The target is an HTH gntR-type domain-containing protein.

Target sequence: MADAALPPATDKMPRYLQVAADLRDAIGAGDYADGRQFPTETLLCETYHASRFTIREALKRLQAEGLIARKRGSGTTVQPAAARGGALHQPMGNVGELLQYARDSTVVYAEHECGPLPAIVGDQIEGEASGQWRCFYGIRRRPSDALPIATTRAYFHERLGHAIDQLDLSAGTLFSQIERLAGVSIGRVTQDIQAVAADTGTAVALEVEEDTPVLRIIRCYLDPKGRLYEISVSHHPGNRFAYAMHIDLDI

Starting minibinder: GPRRRMRRLRVDVSVRGTLPDGRPFNVPLETLIEWPEDISLEDVLDMHFFRLLARAARRLARALQ

Predicted starting complex, target first:
């Protein structure tokens, strides 16, 4: 408890959580990628000026999060998936800006013809995607001049049933409505982000030239047991969705 | 004053592409987000992806060195 080697925490966060957060950030930054060795407990104790108990508690947390593995005689290694993008805790640092974004863009959806998911979506999603999906399409627009800032195609699995029929397509966000109407709980979201050339339909919708680079984001919404119930595919021209974020380091 | 209820969610991200020399890249990221319950998750995710892009860019830059 009284390890005086780290600078005092401003919020009395337990020391092992501070150490875990630092190591989590280093893992997420790729500091231990490509065969670089994770520090020994002895080195960590020296680096953080912390007791072995404190270091072990931090490592237990990282192991429980799936970021590291420990083997007898081999030390601690970063899990390969974590080395490329480990878990990061990111509290929202500016609620006012988040509320402003929510108030300062609008989206209205229309139901489009659906059936089985398109192949490109199936290639990029996690989880079971079989069955029929209902599809909704919307363009998110900036209020001041109606400039399109993103397109979204939202797919809901038909097992959500009557909840899909009750969606208010002019109320903006569909996921929050489905969560309430169907009584589903979100457990995890996956996001696949790739730069792609805008196809004709996307270019028309975003009012950009065909082949303009856009970010395609595929999101999968899974319940706590890993069942997939919503998929969205959105396209963002980077210069229209730009939000100047200054990450508040005061966590 | 009333305190906002906060939600928490694990978000797994994969940022993929092709480098100018033709090499593919995939930068996986996992993050835990927190946000006020009265703000939609879609809006939160839209705002968070710029942060995620900045981190992926830093990791990619390190991998190219």
């Amino acid at each position: 408890m009284a390890d005086a080697a780290l600078p005092p925490a401003t919020d009395k966060m337990p020391r092992y959580l501070q150490v875990a957060a630092d190591l989590r950030d280093a893992i997420g930054a790729g500091d231990y990628a490509d065969g670089r060795q994770f520090p020994t407990e002895t080195l960590l104790c020296e680096t953080y000026h912390a007791s072995r108990f404190t270091i072990r508690e931090a490592l237990k947390r990282l192991q429980a999060e799936g970021l590291i593995a420990r083997k007898r005689g081999s030390g601690t290694t970063v899990q390969p998936a974590a080395a490329r993008g480990g878990a990061l805790h990111q509290p929202m640092g500016n609620v006012g800006e988040l509320l402003q974004y929510a108030r300062d863009s609008t989206v209205v959806y229309a139901e489009h013809e659906c059936g089985p998911l398109p192949a490109i979506v199936g290639d990029q999603i996690e989880g079971e995607a079989s069955g029929q999906w209902r599809c909704f399409y919307g363009i998110r627009r900036r209020p001041s001049d109606a400039l399109p800032i993103a397109t979204t195609r939202a797919y809901f699995h038909e097992r959500l049933g009557h909840a899909i029929d009750q969606l208010d397509l002019s109320a903006g966000t569909l996921f929050s409505q489905i969560e309430r109407l169907a009584g589903v709980s979100i457990g995890r979201v996956t996001q696949d982000i790739q730069a792609v050339a805008a196809d004709t339909g996307t270019a028309v919708a975003l009012e950009v030239e065909e082949d303009t680079p856009v970010l395609r984001i595929i999101r999968c919404y899974l319940d706590p047991k890993g069942r997939l119930y919503e998929i969205s595919v959105s396209h963002h021209p980077g210069n229209r969705f730009a939000y100047a974020m200054h990450i508040d380091l005061d966590i | 004053g009333p305190r906002r209820r906060m939600r928490r969610l694990r978000v797994d991200v994969s940022v993929r592409g092709t480098l100018p020399d033709g090499r593919p890249f995939n930068v996986p990221l996992e993050t835990l987000i927190e946000w006020p319950e009265d703000i939609s998750l879609e809006d939160v995710l839209d705002m968070h992806f710029f942060r995620l892009l900045a981190r992926a860019a830093r990791r990619l830059a390190r991998a190219l060195q």

Every structure, gain, loss and neutral result described here is a computational estimate, not a measurement.

## Mutant 1

Problem: The starting minibinder is the first parent sequence. What does P28→R do in its second strand?

Solution: The edit is computed to be neutral and is not kept. P28 has no stable contact with the target, whereas arginine forms a salt bridge with target E126. Elsewhere, binder M47 loses contact with target E97, and the new charge pair brings no net benefit.

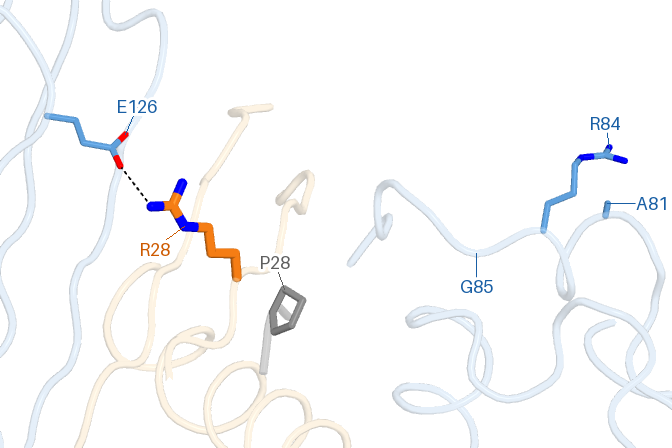
P28→R near target A81, R84, G85 and E126, with the old side chain gray, the new one orange and target residues blue. In every panel, a dashed line is a polar contact in that particular model; the description keeps to bonds found in a majority of the models.

## Mutant 2

Problem: What happens when T31→R in the second strand joins I39→R in the following loop and L41→F in the helix?

Solution: The combination is computed to be strongly unfavorable and is dropped. In the parent sequence, T31 touches target L88, I39 lies against target L98 and L99, and L41 meets target F175 and Y221. The mutant cannot be placed reliably on the target. A charge beside leucines or crowding among aromatic rings could be responsible, but no edit is tested alone.

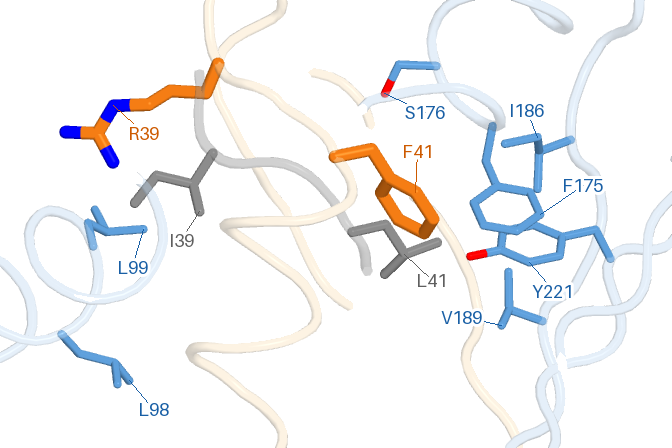
L41→F and I39→R, with target L98, L99, F175 and Y221.

## Mutant 3

Problem: Does shortening an acidic side chain early in the helix, E42→D, matter?

Solution: The computed effect is neutral, so the parent sequence stays. Both residues rest against target T173 and F175. Aspartate gives up a hydrogen bond to the backbone of target L174, gains one to S176 and avoids the like charge of target E230. These changes may roughly cancel.

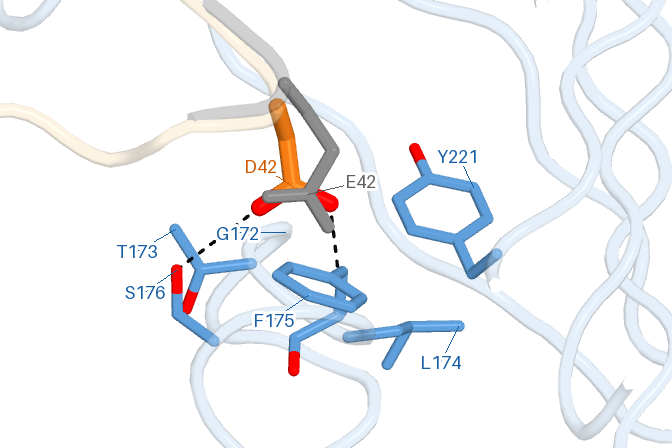
E42→D beside target T173, L174, F175 and S176.

## Mutant 4

Problem: How does R59→N, late in the helix, fare?

Solution: It is computed to make little difference and is not retained. R59 only grazes target G86 and L88, and asparagine has no lasting partner. Binder R4 also loses its contact with target V95, while T31 and R55 lose interactions with target L88, suggesting that these contribute little.

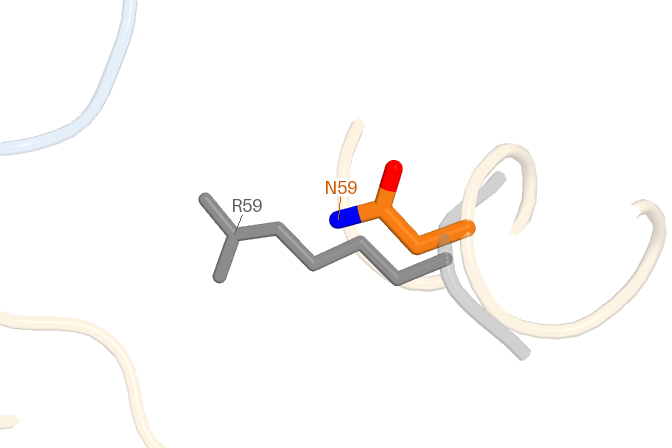
R59→N, with the old binder laid onto the new pose.

## Mutant 5

Problem: What is the effect of L45→K in the helix?

Solution: This edit is computed to be highly unfavorable, and leucine stays. L45 lies against target R219, so lysine would probably bring a positive charge beside another in a sheltered spot. That remains an inference, because the mutant yields no trustworthy model of the complex.

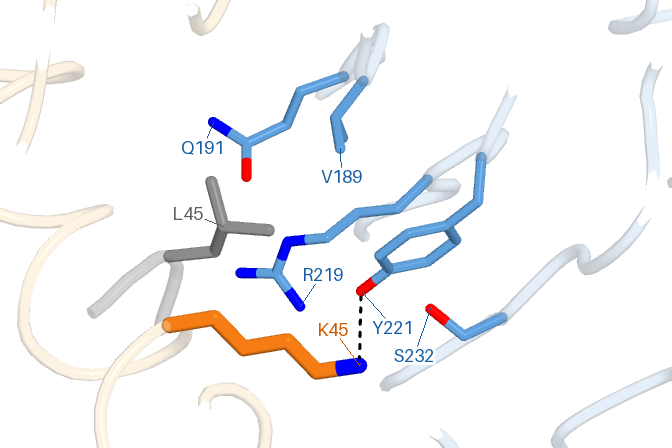
L45→K among target V189, Q191, R219 and Y221.

## Mutant 6

Problem: What comes of pairing R4→E in the opening loop with R10→P in the first strand?

Solution: The pair is computed to be strongly favorable and becomes the parent sequence. R4 touches target V95, while E4 has no steady partner. P10 preserves the backbone hydrogen bond that R10 makes with target V189. The contacts do not explain the gain. Proline may stiffen the strand, or less positive charge may help near target R188, but neither edit can be credited separately.

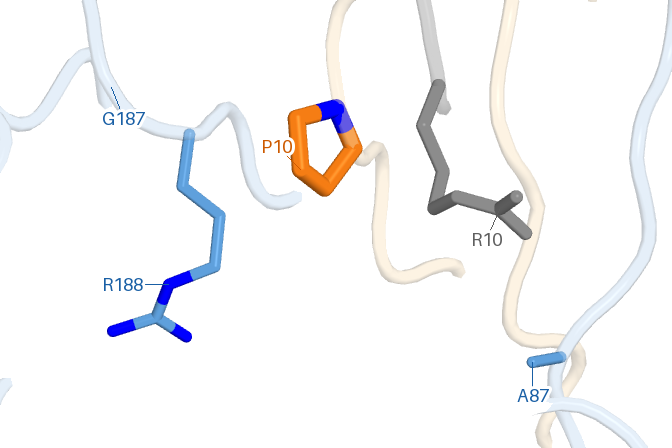
R10→P near target A87, G187 and R188.

## Mutant 7

Problem: How does the first strand respond to D12→L?

Solution: The result is computed to be unfavorable, and the edit is set aside. Leucine keeps the backbone hydrogen bonds to target V189 and Q191, but trades a salt bridge with target R188 for packing against R188 and T190. The binder also shifts, and its I39 loses contact with target L98. Either the lost charge pair or the shift could account for the cost.

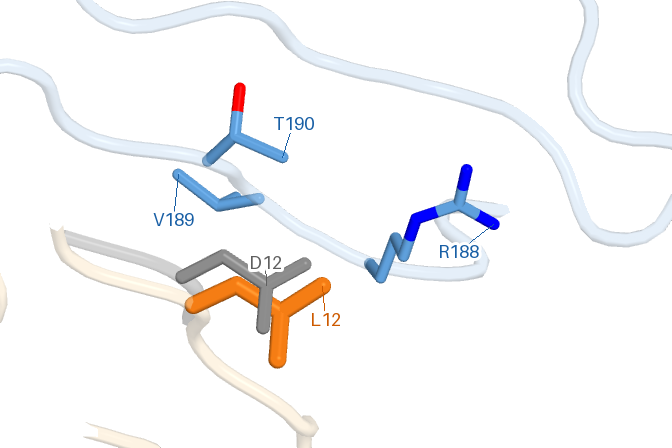
D12→L beside target R188, V189 and T190.

## Mutant 8

Problem: What does S40→D do in the loop just before the helix?

Solution: It is computed to be favorable and is carried forward. Serine touches and hydrogen-bonds to target T173. Aspartate does the same, but also contacts target F175 and hydrogen-bonds to S176, including its backbone. A carboxylate is a good hydrogen-bond acceptor, so it plausibly anchors the loop more fully at the start of this target helix.

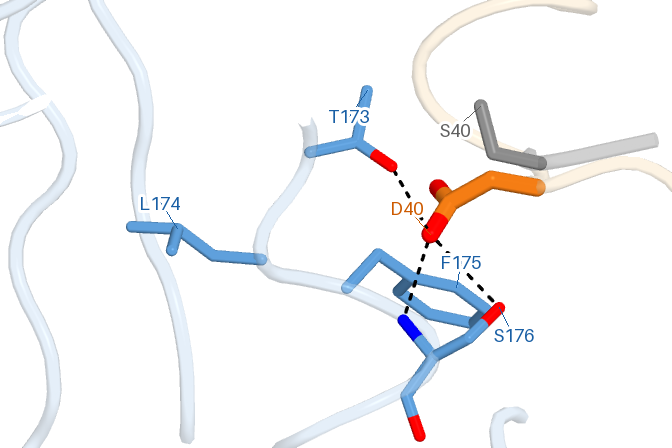
S40→D with target T173, L174, F175 and S176.

## Mutant 9

Problem: What if V11→W in the first strand accompanies F49→S in the helix?

Solution: Together they are computed to be very unfavorable, and neither is kept. In the parent sequence, V11 meets target Q191, and F49 sits against target L215, I217 and H236. No dependable arrangement emerges for the mutant. Tryptophan may be too bulky, or serine may leave a largely hydrophobic patch uncovered.

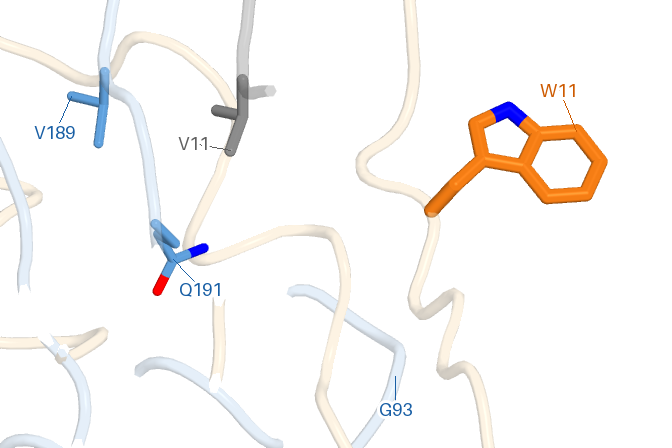
V11→W laid onto the parent sequence's pose, near target G93, V189 and Q191.

## Mutant 10

Problem: How do R7→K in the first strand, D40→K in the loop and D43→V in the helix act together?

Solution: They are computed to be unfavorable by a wide margin, so the parent sequence stands. There, R7 and D43 form salt bridges with target E179 and R140 respectively, and D40 hydrogen-bonds to target T173 and S176. The mutant's placement is uncertain. Losing both acids is a plausible cause, though the effects cannot be separated.

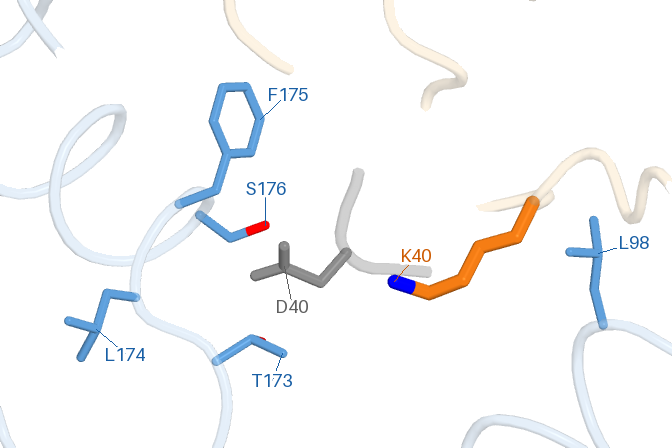
D40→K laid onto the parent sequence's pose, near target L98, T173, F175 and S176.

## Mutant 11

Problem: With D40 now in the binder, what does D12→L do?

Solution: Again it is computed to be unfavorable and is not adopted. The backbone pairing survives, but the salt bridge to target R188 becomes simple packing, and binder P10 loses contact with that arginine. In this setting, leucine's packing apparently does not repay the lost charge pair.

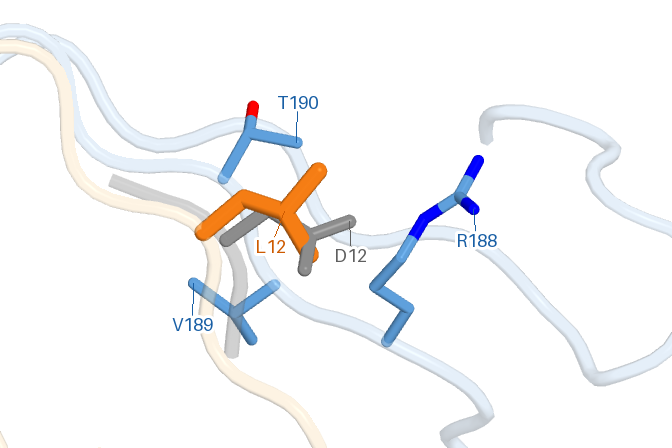
D12→L near target R188, V189 and T190, with the old binder laid onto the new pose.

## Mutant 12

Problem: What follows from F50→P within the helix?

Solution: The change is computed to be favorable and enters the parent sequence. Phenylalanine lies against target F241 and Y243, whereas proline touches target M245. Proline usually strains a helix, and these contacts do not readily explain the gain. A smaller side chain or a local bend may fit this surface better.

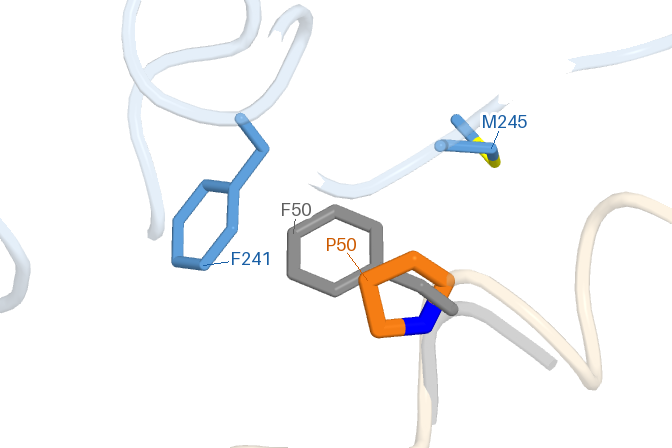
F50→P near target F241 and M245, with the old binder laid onto the new pose.

## Mutant 13

Problem: Does R58→K, late in the helix, change anything?

Solution: The edit is computed to be neutral, and arginine remains. R58 forms a salt bridge with target D22, while lysine finds no consistent contact. This charge pair therefore seems to add little.

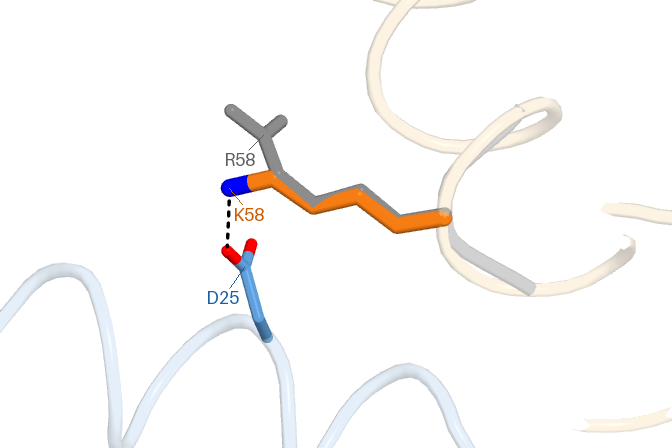
R58→K near target D25, with the old binder laid onto the new pose.

## Mutant 14

Problem: What results from D12→L and V13→T in the first strand, together with F49→V in the helix?

Solution: This set is computed to be favorable, and all three edits pass into the parent sequence. L12 exchanges the salt bridge with target R188 for packing against R188 and T190. T13 retains valine's contacts with target Q191 and I193 and adds a hydrogen bond to Q191. V49 keeps target I217 and F241 as neighbors, leaves L215 and H236, and gains I193.

Since D12→L alone is unfavorable in both earlier backgrounds, the other edits may offset its cost or change its surroundings. Their individual shares are unknown.

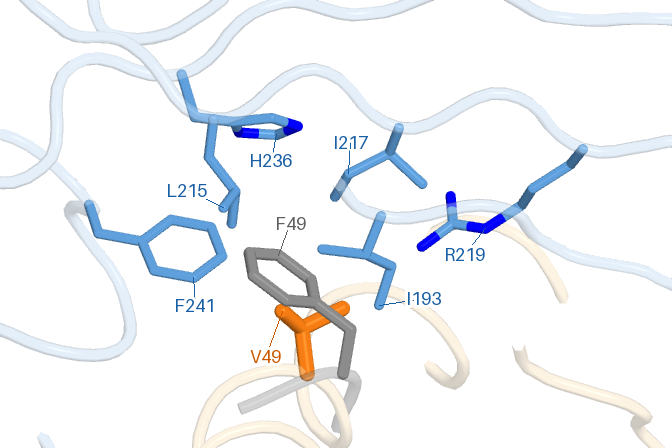
F49→V among target I193, L215, I217, H236 and F241.

## Mutant 15

Problem: How does the binder fare with V15→M and T31→F in its strands and D40→Y in the loop?

Solution: The mutant is computed to be unfavorable and is discarded. M15 lies more fully against target I193 than valine does, and F31 reaches target L88 as well as Q90. Y40 still touches target T173 and S176 but lacks aspartate's hydrogen bonds. Their loss may outweigh the added packing.

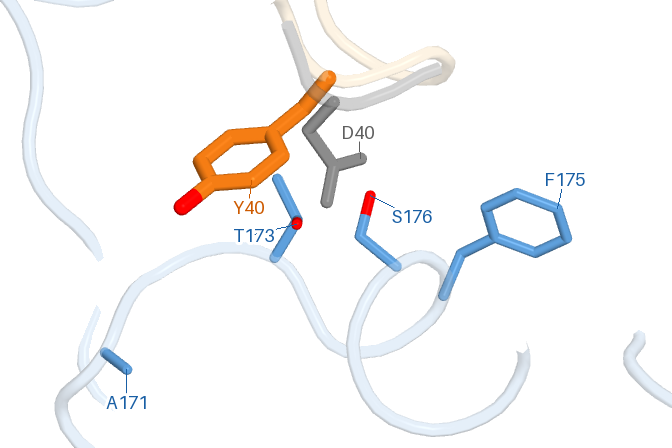
D40→Y beside target A171, T173, F175 and S176.

## Mutant 16

Problem: What do S14→Y in the first strand and L45→Y and P50→F in the helix produce?

Solution: The outcome is computed to be unfavorable, leaving the parent sequence unchanged. Y14 keeps the backbone pairing with target Q191 and I193. Y45 gains a hydrogen bond to target Y221 but loses V189. F50 meets target F241, Y243 and M245, where proline meets F241 and L249. The binder shifts, perhaps to accommodate three larger side chains.

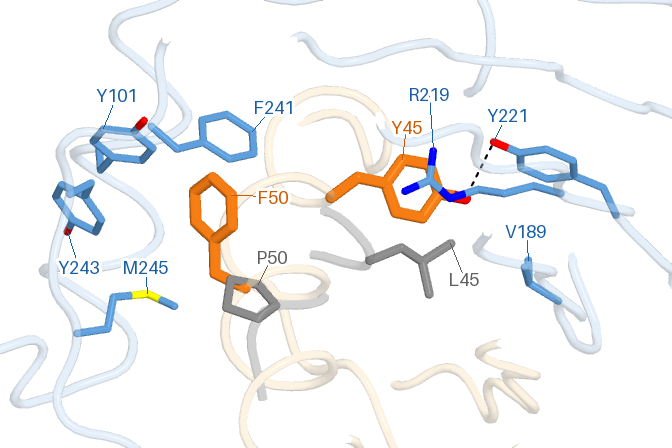
P50→F and L45→Y, with target V189, R219, Y221, F241, Y243 and M245.

## Mutant 17

Problem: What is the effect of R16→Q in the first strand with E42→H and R55→L in the helix?

Solution: The combination is computed to be neutral and is not taken up. Q16 replaces a salt bridge to target D192 with a hydrogen bond. H42 hydrogen-bonds to target R219 instead of touching T173. L55 stays against target D25, without arginine's salt bridge or its contact with target L88. New contacts, including a salt bridge from binder R58 to target D31, may compensate.

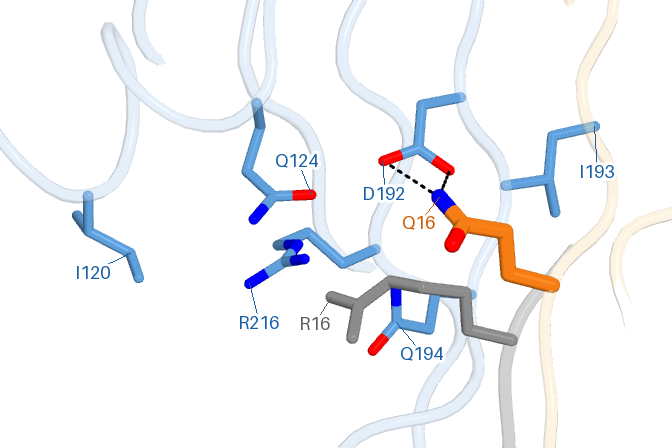
R16→Q near target D192, I193, Q194 and R216.

## The resulting design

The best design is mutant 14, which carries R4→E, R10→P, D12→L, V13→T, S40→D, F49→V and F50→P. Relative to the start, it is computed to be strongly favorable, and its interface is predicted with confidence.

Final sequence: GPRERMRRLPVLTSVRGTLPDGRPFNVPLETLIEWPEDIDLEDVLDMHVPRLLARAARRLARALQ

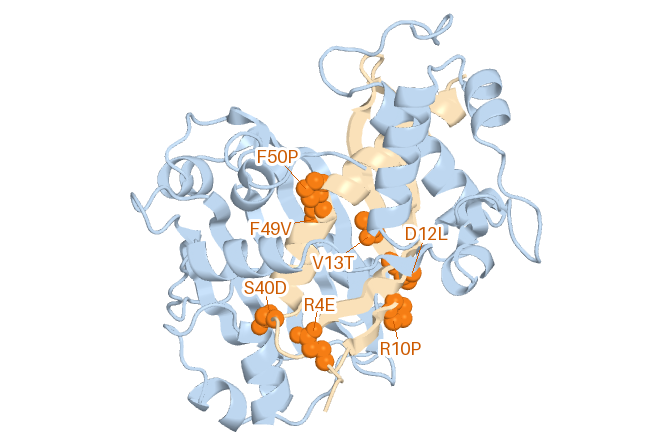
The final complex, with the target pale blue, the binder pale orange and side chains that differ from the start as orange spheres.

## What the predictions favor

The predictions favor a binder whose first strand pairs with target V189, Q191 and I193 through the backbone at positions 10, 12, 14 and 16, while binder L32 pairs with target L88 and Q90. Proline at binder position 10 is favored together with glutamate at 4. At 12, an acid facing target R188 is preferred when that position alone changes, and leucine is carried only alongside T13 and V49.

In the binder's loop and helix, the models prefer aspartate at 40 to hydrogen-bond with target T173 and S176, leucine at 45 against target R219 and Y221, and proline over phenylalanine at 50. The best design also keeps hydrophobic side chains at 39, 41 and 49, and acids at 43 and 46 facing target R140 and R219. Binder positions 28, 42, 58 and 59 tolerate the edits tried, and gaining or losing an outlying salt bridge changes little.

The predictions argue most directly against lysine at binder position 45. With less certainty, because the edits come in groups, they also disfavor a charge at 39, loss of the acids at 40 and 43, serine at 49, and bulky aromatic rings at 11, 41 or 45.